User: What is the target? Here are the sequences.

Target: GKYRKSGPAFTGSASQAHDYRIIKNLHITHVVNATAEISDAFPGVLRYLWLRLSDDAQQDLRQALPEASRFIAEALRGAPGGRVLVHCSLGRSRSSVLTLGFLMEHRRWSLLHAFRWLKERRACAAPNAGFLQQLSDYEELLFGHRLTSLDDILQQDVRLVLR

Starting binder: MSPSSRDQEPWHVLRRPDDELVLLSFIISRRPASELTPEERERYREEFRRFLEAAAPYLPPESVRDLEEFLEEKYGER

The predicted pose of the binder on its target:
Amino acid sequence: GKYRKSGPAFTGSASQAHDYRIIKNLHITHVVNATAEISDAFPGVLRYLWLRLSDDAQQDLRQALPEASRFIAEALRGAPGGRVLVHCSLGRSRSSVLTLGFLMEHRRWSLLHAFRWLKERRACAAPNAGFLQQLSDYEELLFGHRLTSLDDILQQDVRLVLR
Amino acid sequence: MSPSSRDQEPWHVLRRPDDELVLLSFIISRRPASELTPEERERYREEFRRFLEAAAPYLPPESVRDLEEFLEEKYGER
């Protein structure tokens, strides 16, 4: 085989072996699993928060947003500080919405500021419209009023403009 | 070091000792490479390579080398 080293062990599937290889090399300690369709892969090794979210506008995030934010913040504060993977499948929505919630809550950023910061670092981030509405609701909860127009968010997606 | 255009899902929060929040992002395809179009494979490959360049300063050299091998094994073969 071409890139074969002696003995990668496959105990269930090649996908699980590949995920572990990445996780080990990145020294990930905590995972937020934002999917309903993918189970936690390494629960004896990593600390998981499994949120079972669907990528649809009707998925309720009211409990997930503060729960994910607390989990991420606690992981990063630990001694030594943790490294957190926030993932979903090939979607551009579920992991992004949780990341934005964390940024708003723990950096005290408006939704617009958090979104610009994330898009600059992840150009394809695109929470669905229901998620954006719920982030706007979360902004009001955190700050006492909405700081961000959703129309301003939708106008900021330069990747959609370039298709 | 902060590359100007590193984004992807799933994404990753790296912490630095000086309280700087570092976000590095990448995508892992959940489908085998054999189920991806050549265009999809090249896109995933390039995105992971860019992620690895951004992540390398925070990783041991052996981890960077092993992730480079992973990249070619996952996306460089049919």

Advisor: It is a protein tyrosine phosphatase from common carp, or possibly one domain of it.

User: Where does the 78-residue binder sit?

Advisor: It starts against the target helix bearing R21, I22, N25 and L26, and the nearby strand around R83 and L85. Every structure and binding effect here is computed, not measured. Each mutant is compared with the incumbent, the best design so far.

User: Binder R30, in a loop, forms a salt bridge with target D19 and touches I38. Tell me whether R30D improves or worsens predicted binding.

Advisor: It worsens it. The binder shifts, and D30 only grazes target S89 and L90. An acid probably suits the neighborhood of D19 poorly.

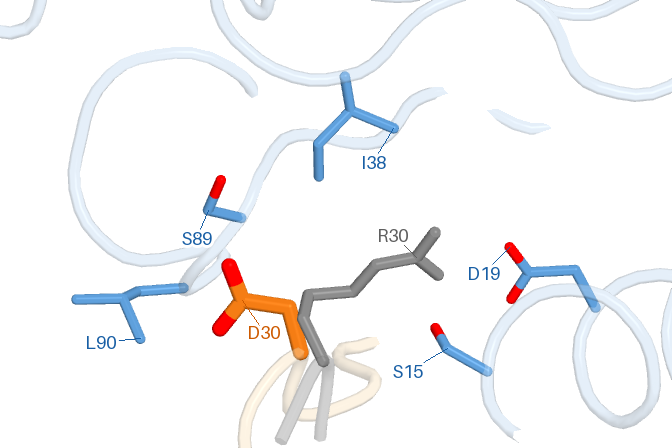
R30D near target S15, D19, I38, S89 and L90, with the old side chain gray, the new one orange and target residues blue. These views use one predicted model apiece and draw its polar contacts as dashes; a bond that most other predictions lack is treated as absent in the text.

User: L14, on the first strand, rests against target R83. How would L14E change the interaction?

Advisor: It is predicted to weaken it. The binder docks differently, and E14 finds no lasting partner, even in R83. Leucine's nonpolar surface may matter more than an opposite charge.

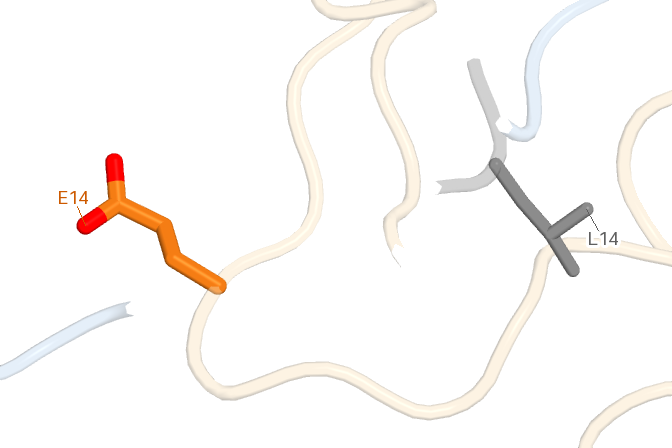
L14E, with the old binder overlaid on the new pose.

User: F48, in the first helix, contacts target I22. Does F48Y retain less predicted affinity?

Advisor: Yes, it retains less. Y48 loses that contact, the binder shifts, and R30's salt bridge breaks. The hydroxyl may be unwelcome beside a nonpolar patch.

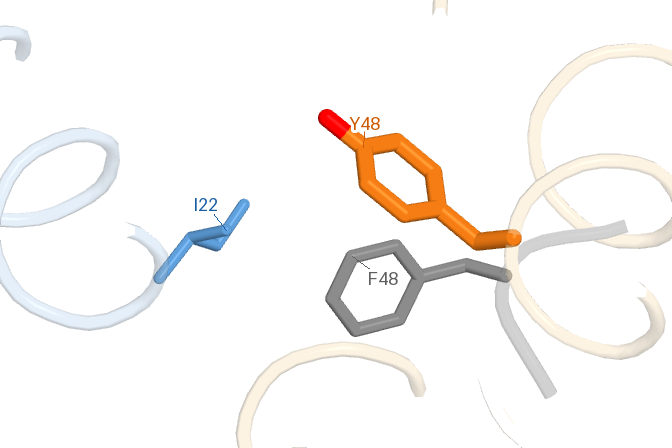
F48Y beside target I22.

User: E9, on the first strand, has no steady target contact, while loop residue Y58 hydrogen-bonds to target R83 through its backbone. Would E9Y/Y58W be a step backward?

Advisor: No, the predictions suggest standing still. The pose shifts, Y9 stays unengaged, and W58 just brushes R83. Neither ring appears to add a useful contact.

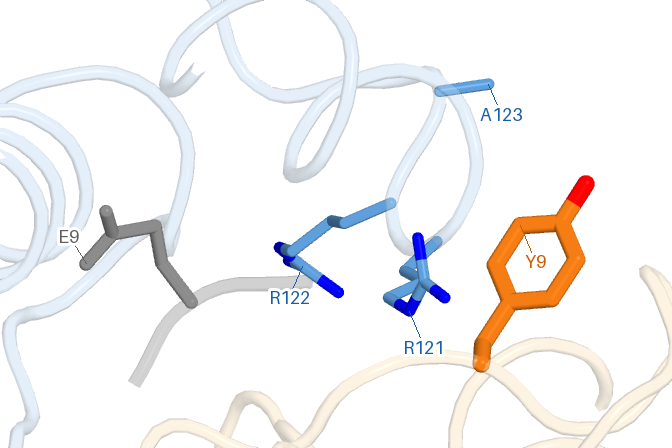
E9Y with target R121, R122 and A123, the old binder overlaid on the new pose.

User: Loop residue R6 has no steady target partner, and F51, in the first helix, lies against target L26. Should R6D/F51Y be considered a gain-of-binding mutant?

Advisor: No, it loses predicted binding. The binder shifts and neither new residue holds the target. The L26 contact goes, but the loss can't be assigned to either replacement.

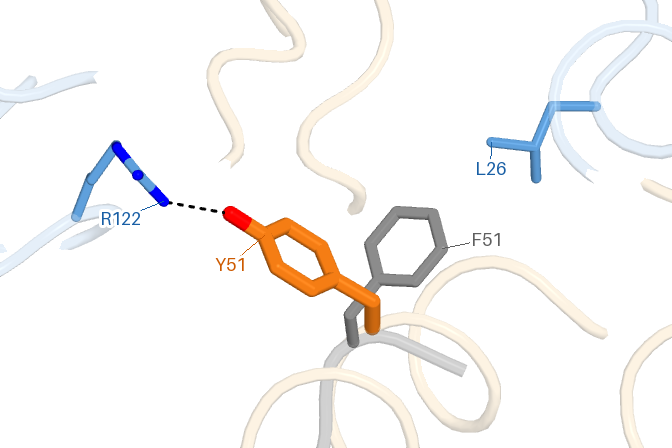
F51Y with target L26 and R122.

User: S29, on the second strand, makes no steady target contact, while E73, in the second helix, pairs with target R21. Does S29R/E73P leave modelled binding better or worse?

Advisor: Far worse. The salt bridge disappears, R29 only skims target S15 and H18, and binder I28 slides from target I22 to D19. Proline may also disturb the helix, though the two effects aren't separable.

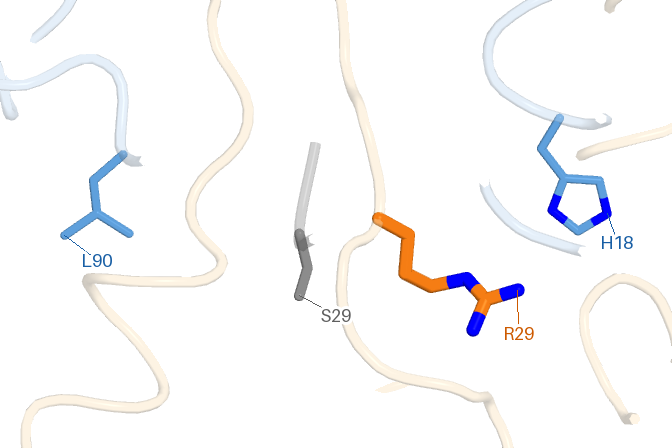
S29R with target H18 and L90.

User: In the second helix, L67 nestles against target I22, N25 and L26, while E72 has no steady partner. How would L67Y/E72L change the interaction?

Advisor: It is expected to weaken it greatly. No reliable pose emerges, so the new contacts are unknown. Tyrosine may be too bulky for leucine's place, but E72L could contribute.

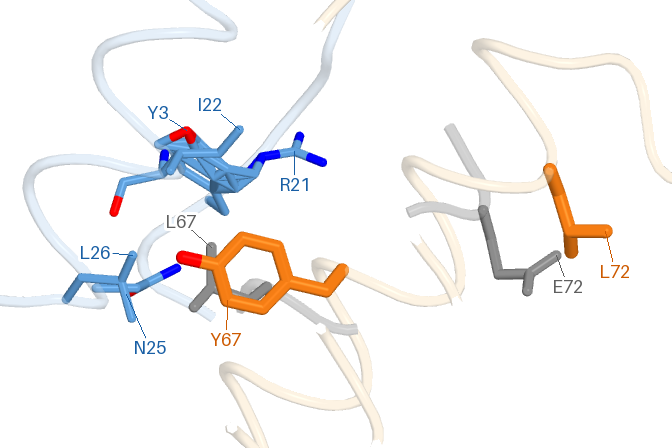
L67Y/E72L with target Y3, R21, I22, N25 and L26.

User: Neither E9 nor P17, both on the first strand, steadily touches the target. Does E9L/P17Q retain less predicted affinity?

Advisor: No, it holds more and becomes the incumbent. L9 lightly touches target D19, C88 and S89, while Q17 stays unengaged. The binder shifts, bringing its P10 onto target L90 and G91, and its W11 onto D19. The gain may come from this reseated strand, with neither replacement earning sole credit.

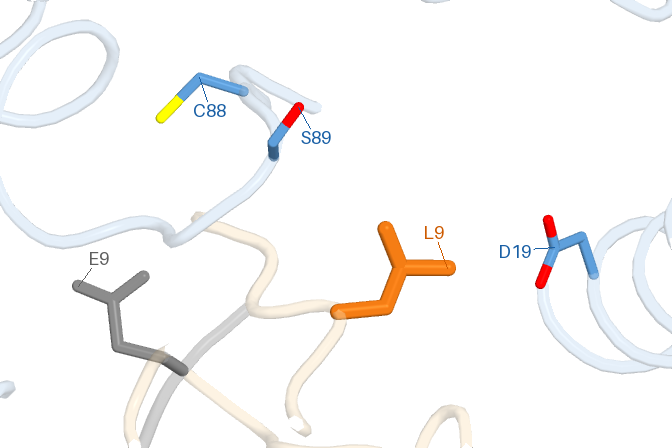
E9L with target D19, C88 and S89, the old binder overlaid on the new pose.

User: Now loop residue S5 hydrogen-bonds to target R92, and S25, on the second strand, to target R122. Would S5F/S25I be a step backward?

Advisor: Yes, predicted binding worsens. The binder docks differently, with F5 unengaged and I25 bonding backbone to backbone with target V86. Losing either serine's hydroxyl could be responsible.

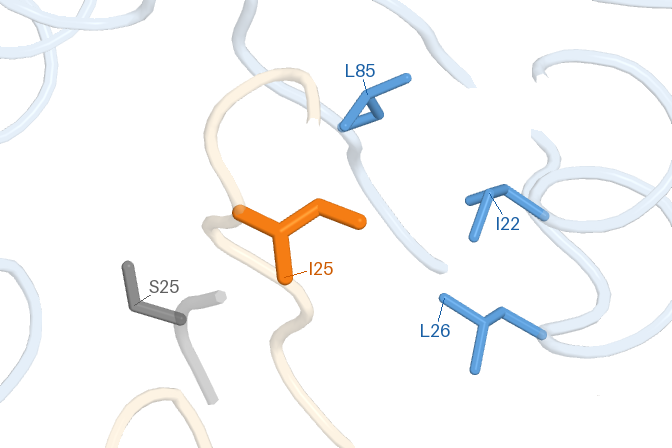
S25I with target I22, L26 and L85, the old binder overlaid on the new pose.

User: Should S25Y, replacing that same partner of target R122, be considered a gain-of-binding mutant?

Advisor: No, it loses binding in the predictions. Y25 finds no steady partner, and the shifted binder's H12 leaves target S95, T99 and R122. Both S25 mutants suggest this position needs something small and polar.

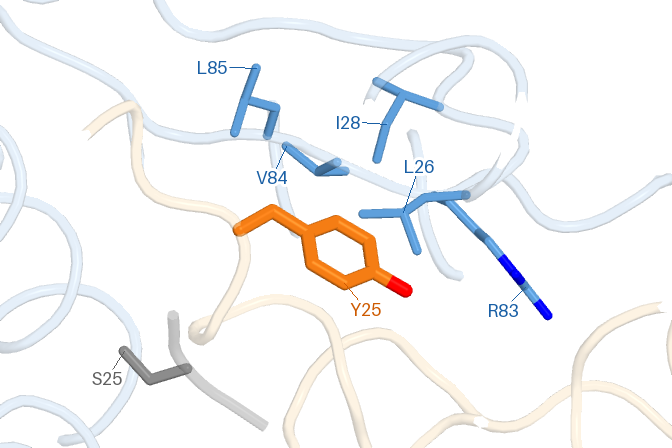
S25Y with target L26, I28, R83, V84 and L85, the old binder overlaid on the new pose.

User: L21, on the second strand, sits against target F102 and W117, and R30 currently has no steady contact. Is L21D/R30M predicted to bind better or worse?

Advisor: Far worse. In a different pose, D21 scarcely reaches target L76, while M30 touches I38. A charge probably suits the aromatic patch badly, though R30M may share the blame.

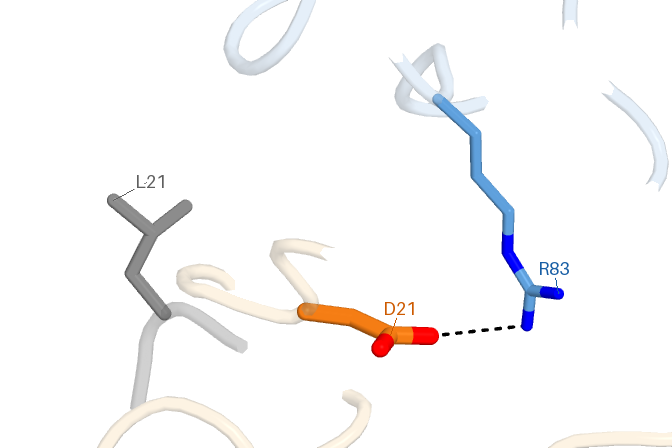
L21D with target R83, the old binder overlaid on the new pose.

User: H12, on the first strand, pairs with target V86's backbone, touches S95, and hydrogen-bonds to T99 and R122. How would H12I change the interaction?

Advisor: It is predicted to strengthen it, so H12I joins the incumbent. I12 lies against target L26 and I28, while binder P10 leaves L90 and G91. Isoleucine favors strands and buries well, which may outweigh the lost hydrogen bonds.

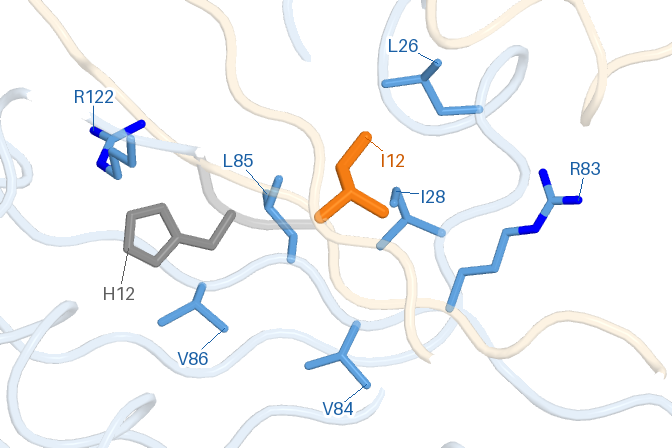
H12I with target L26, I28, R83, V84, L85, V86 and R122.

User: R15, on the first strand, hydrogen-bonds to target L76's backbone, and loop residue E77 has no steady partner. Does R15F/E77P retain less predicted affinity?

Advisor: No, it holds more, and both replacements are kept. F15 rests on target R83, while P77 stays unengaged. Binder L9 settles on target S89, I12 reaches A123, and S25 bonds to R122's backbone. An aromatic ring against arginine is plausibly favorable, but E77P may also help.

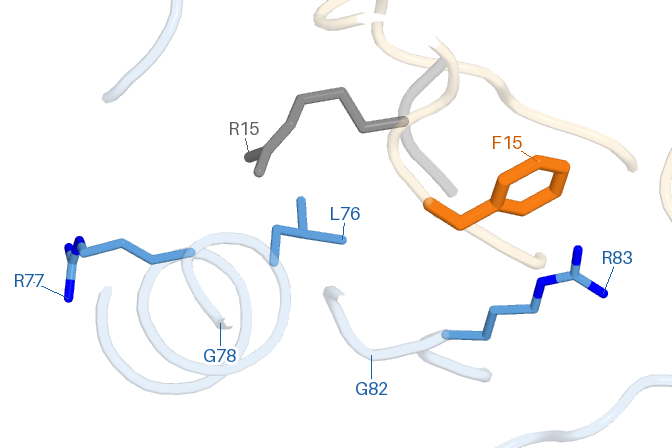
R15F with target L76, R77, G78, G82 and R83.

User: Loop residue D7 makes no steady target contact. Would D7G be a step backward?

Advisor: No, predicted binding stands still, and the incumbent stays. G7 is equally unengaged, so this side chain probably contributes little.

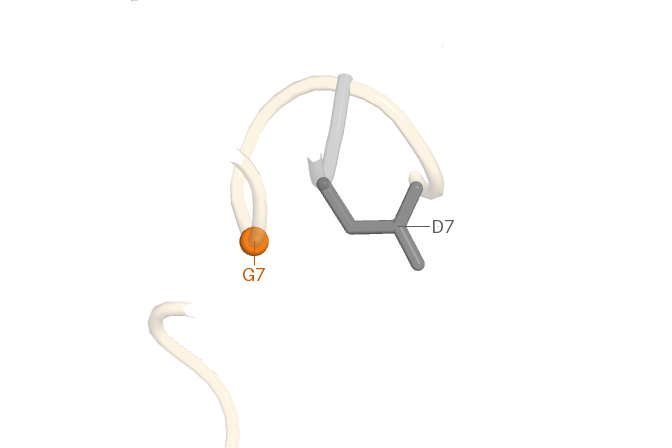
The binder around D7G.

User: Loop residue L36 has no steady target partner, and K74, in the second helix, grazes target H18. Should L36F/K74Y be considered a gain-of-binding mutant?

Advisor: No, it is predicted to be neutral. F36 stays unengaged and Y74 settles against H18. Binder F48 gains target I22 while L21 loses F102, so the changes may cancel.

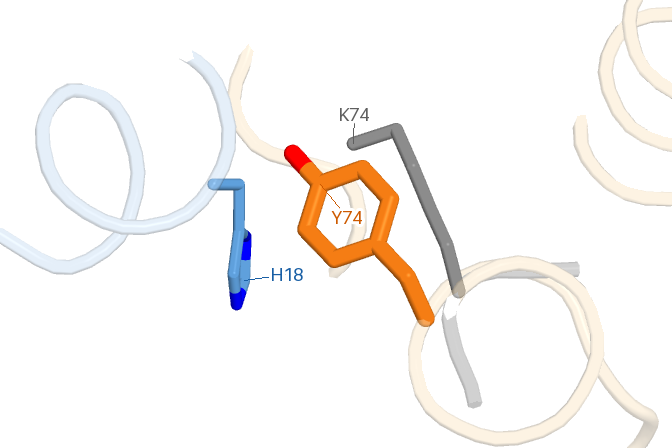
K74Y beside target H18, in the L36F/K74Y mutant.

User: Does K74Y alone, replacing that light touch on H18, leave modelled binding better or worse?

Advisor: Neither; it looks about equal. Y74 again lies against target H18, but that closer contact apparently adds little.

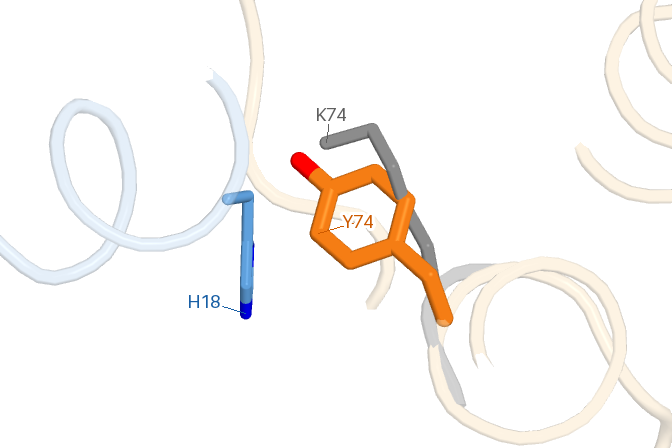
K74Y alone beside target H18.

User: F51 still contacts target L26. How would F51D change the interaction?

Advisor: Predicted binding hardly changes, and the incumbent stays. D51 forms a salt bridge with target R122, and binder R30 gains L90. Meanwhile binder F26 leaves target I22, and S25 loses its bond to R121's backbone. The new charge pair may offset those losses.

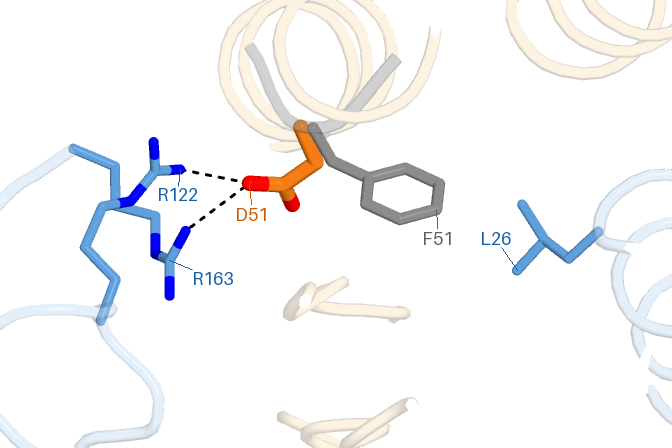
F51D with target L26, R122 and R163.

User: Which design is best overall?

Advisor: The one carrying E9L/H12I/R15F/P17Q/E77P, predicted to bind far better than the start, with a confidently modelled interface.

Final binder: MSPSSRDQLPWIVLFRQDDELVLLSFIISRRPASELTPEERERYREEFRRFLEAAAPYLPPESVRDLEEFLEEKYGPR

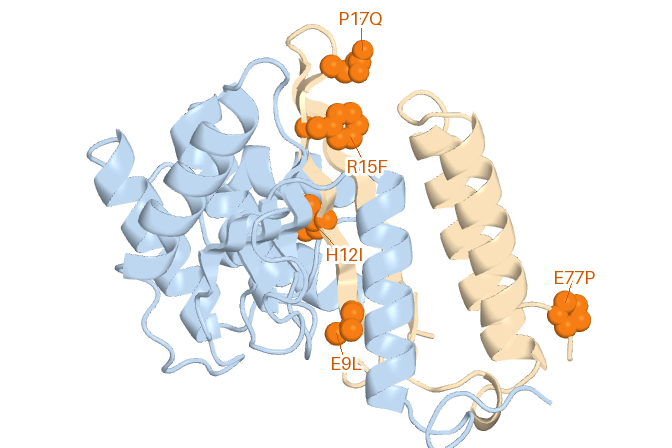
The final complex, with the target pale blue, the binder pale orange and side chains that differ from the start as orange spheres.

User: What does this target want from a binder?

Advisor: The predictions favor a largely nonpolar first strand running alongside the target's own. In the final model, binder I12 and L14 pair with the backbones of target V86 and V84, and I12's side chain now meets S95, T99 and A123. Binder W11 covers target I22, I23 and L85, while F15 rests on R83.

On the second strand, they favor nonpolar L21 and L23 near target W117, and small, polar S25 bonding to the backbones of target R121 and R122. Binder F26, L67 and F70 cover target I22. Around them, binder D66, E69 and E73 pair with target R21, S63 bonds to N25, and R30 pairs with D19.

They disfavor acids at binder positions 14 and 30, tyrosine at 48 and bulk at 25. Aspartate at 21, tyrosine at 67 and proline at 73 also look risky, though each appears only alongside another replacement. Positions 7 and 74 tolerate the replacements tried, and 51 accepts an acid that reaches target R122.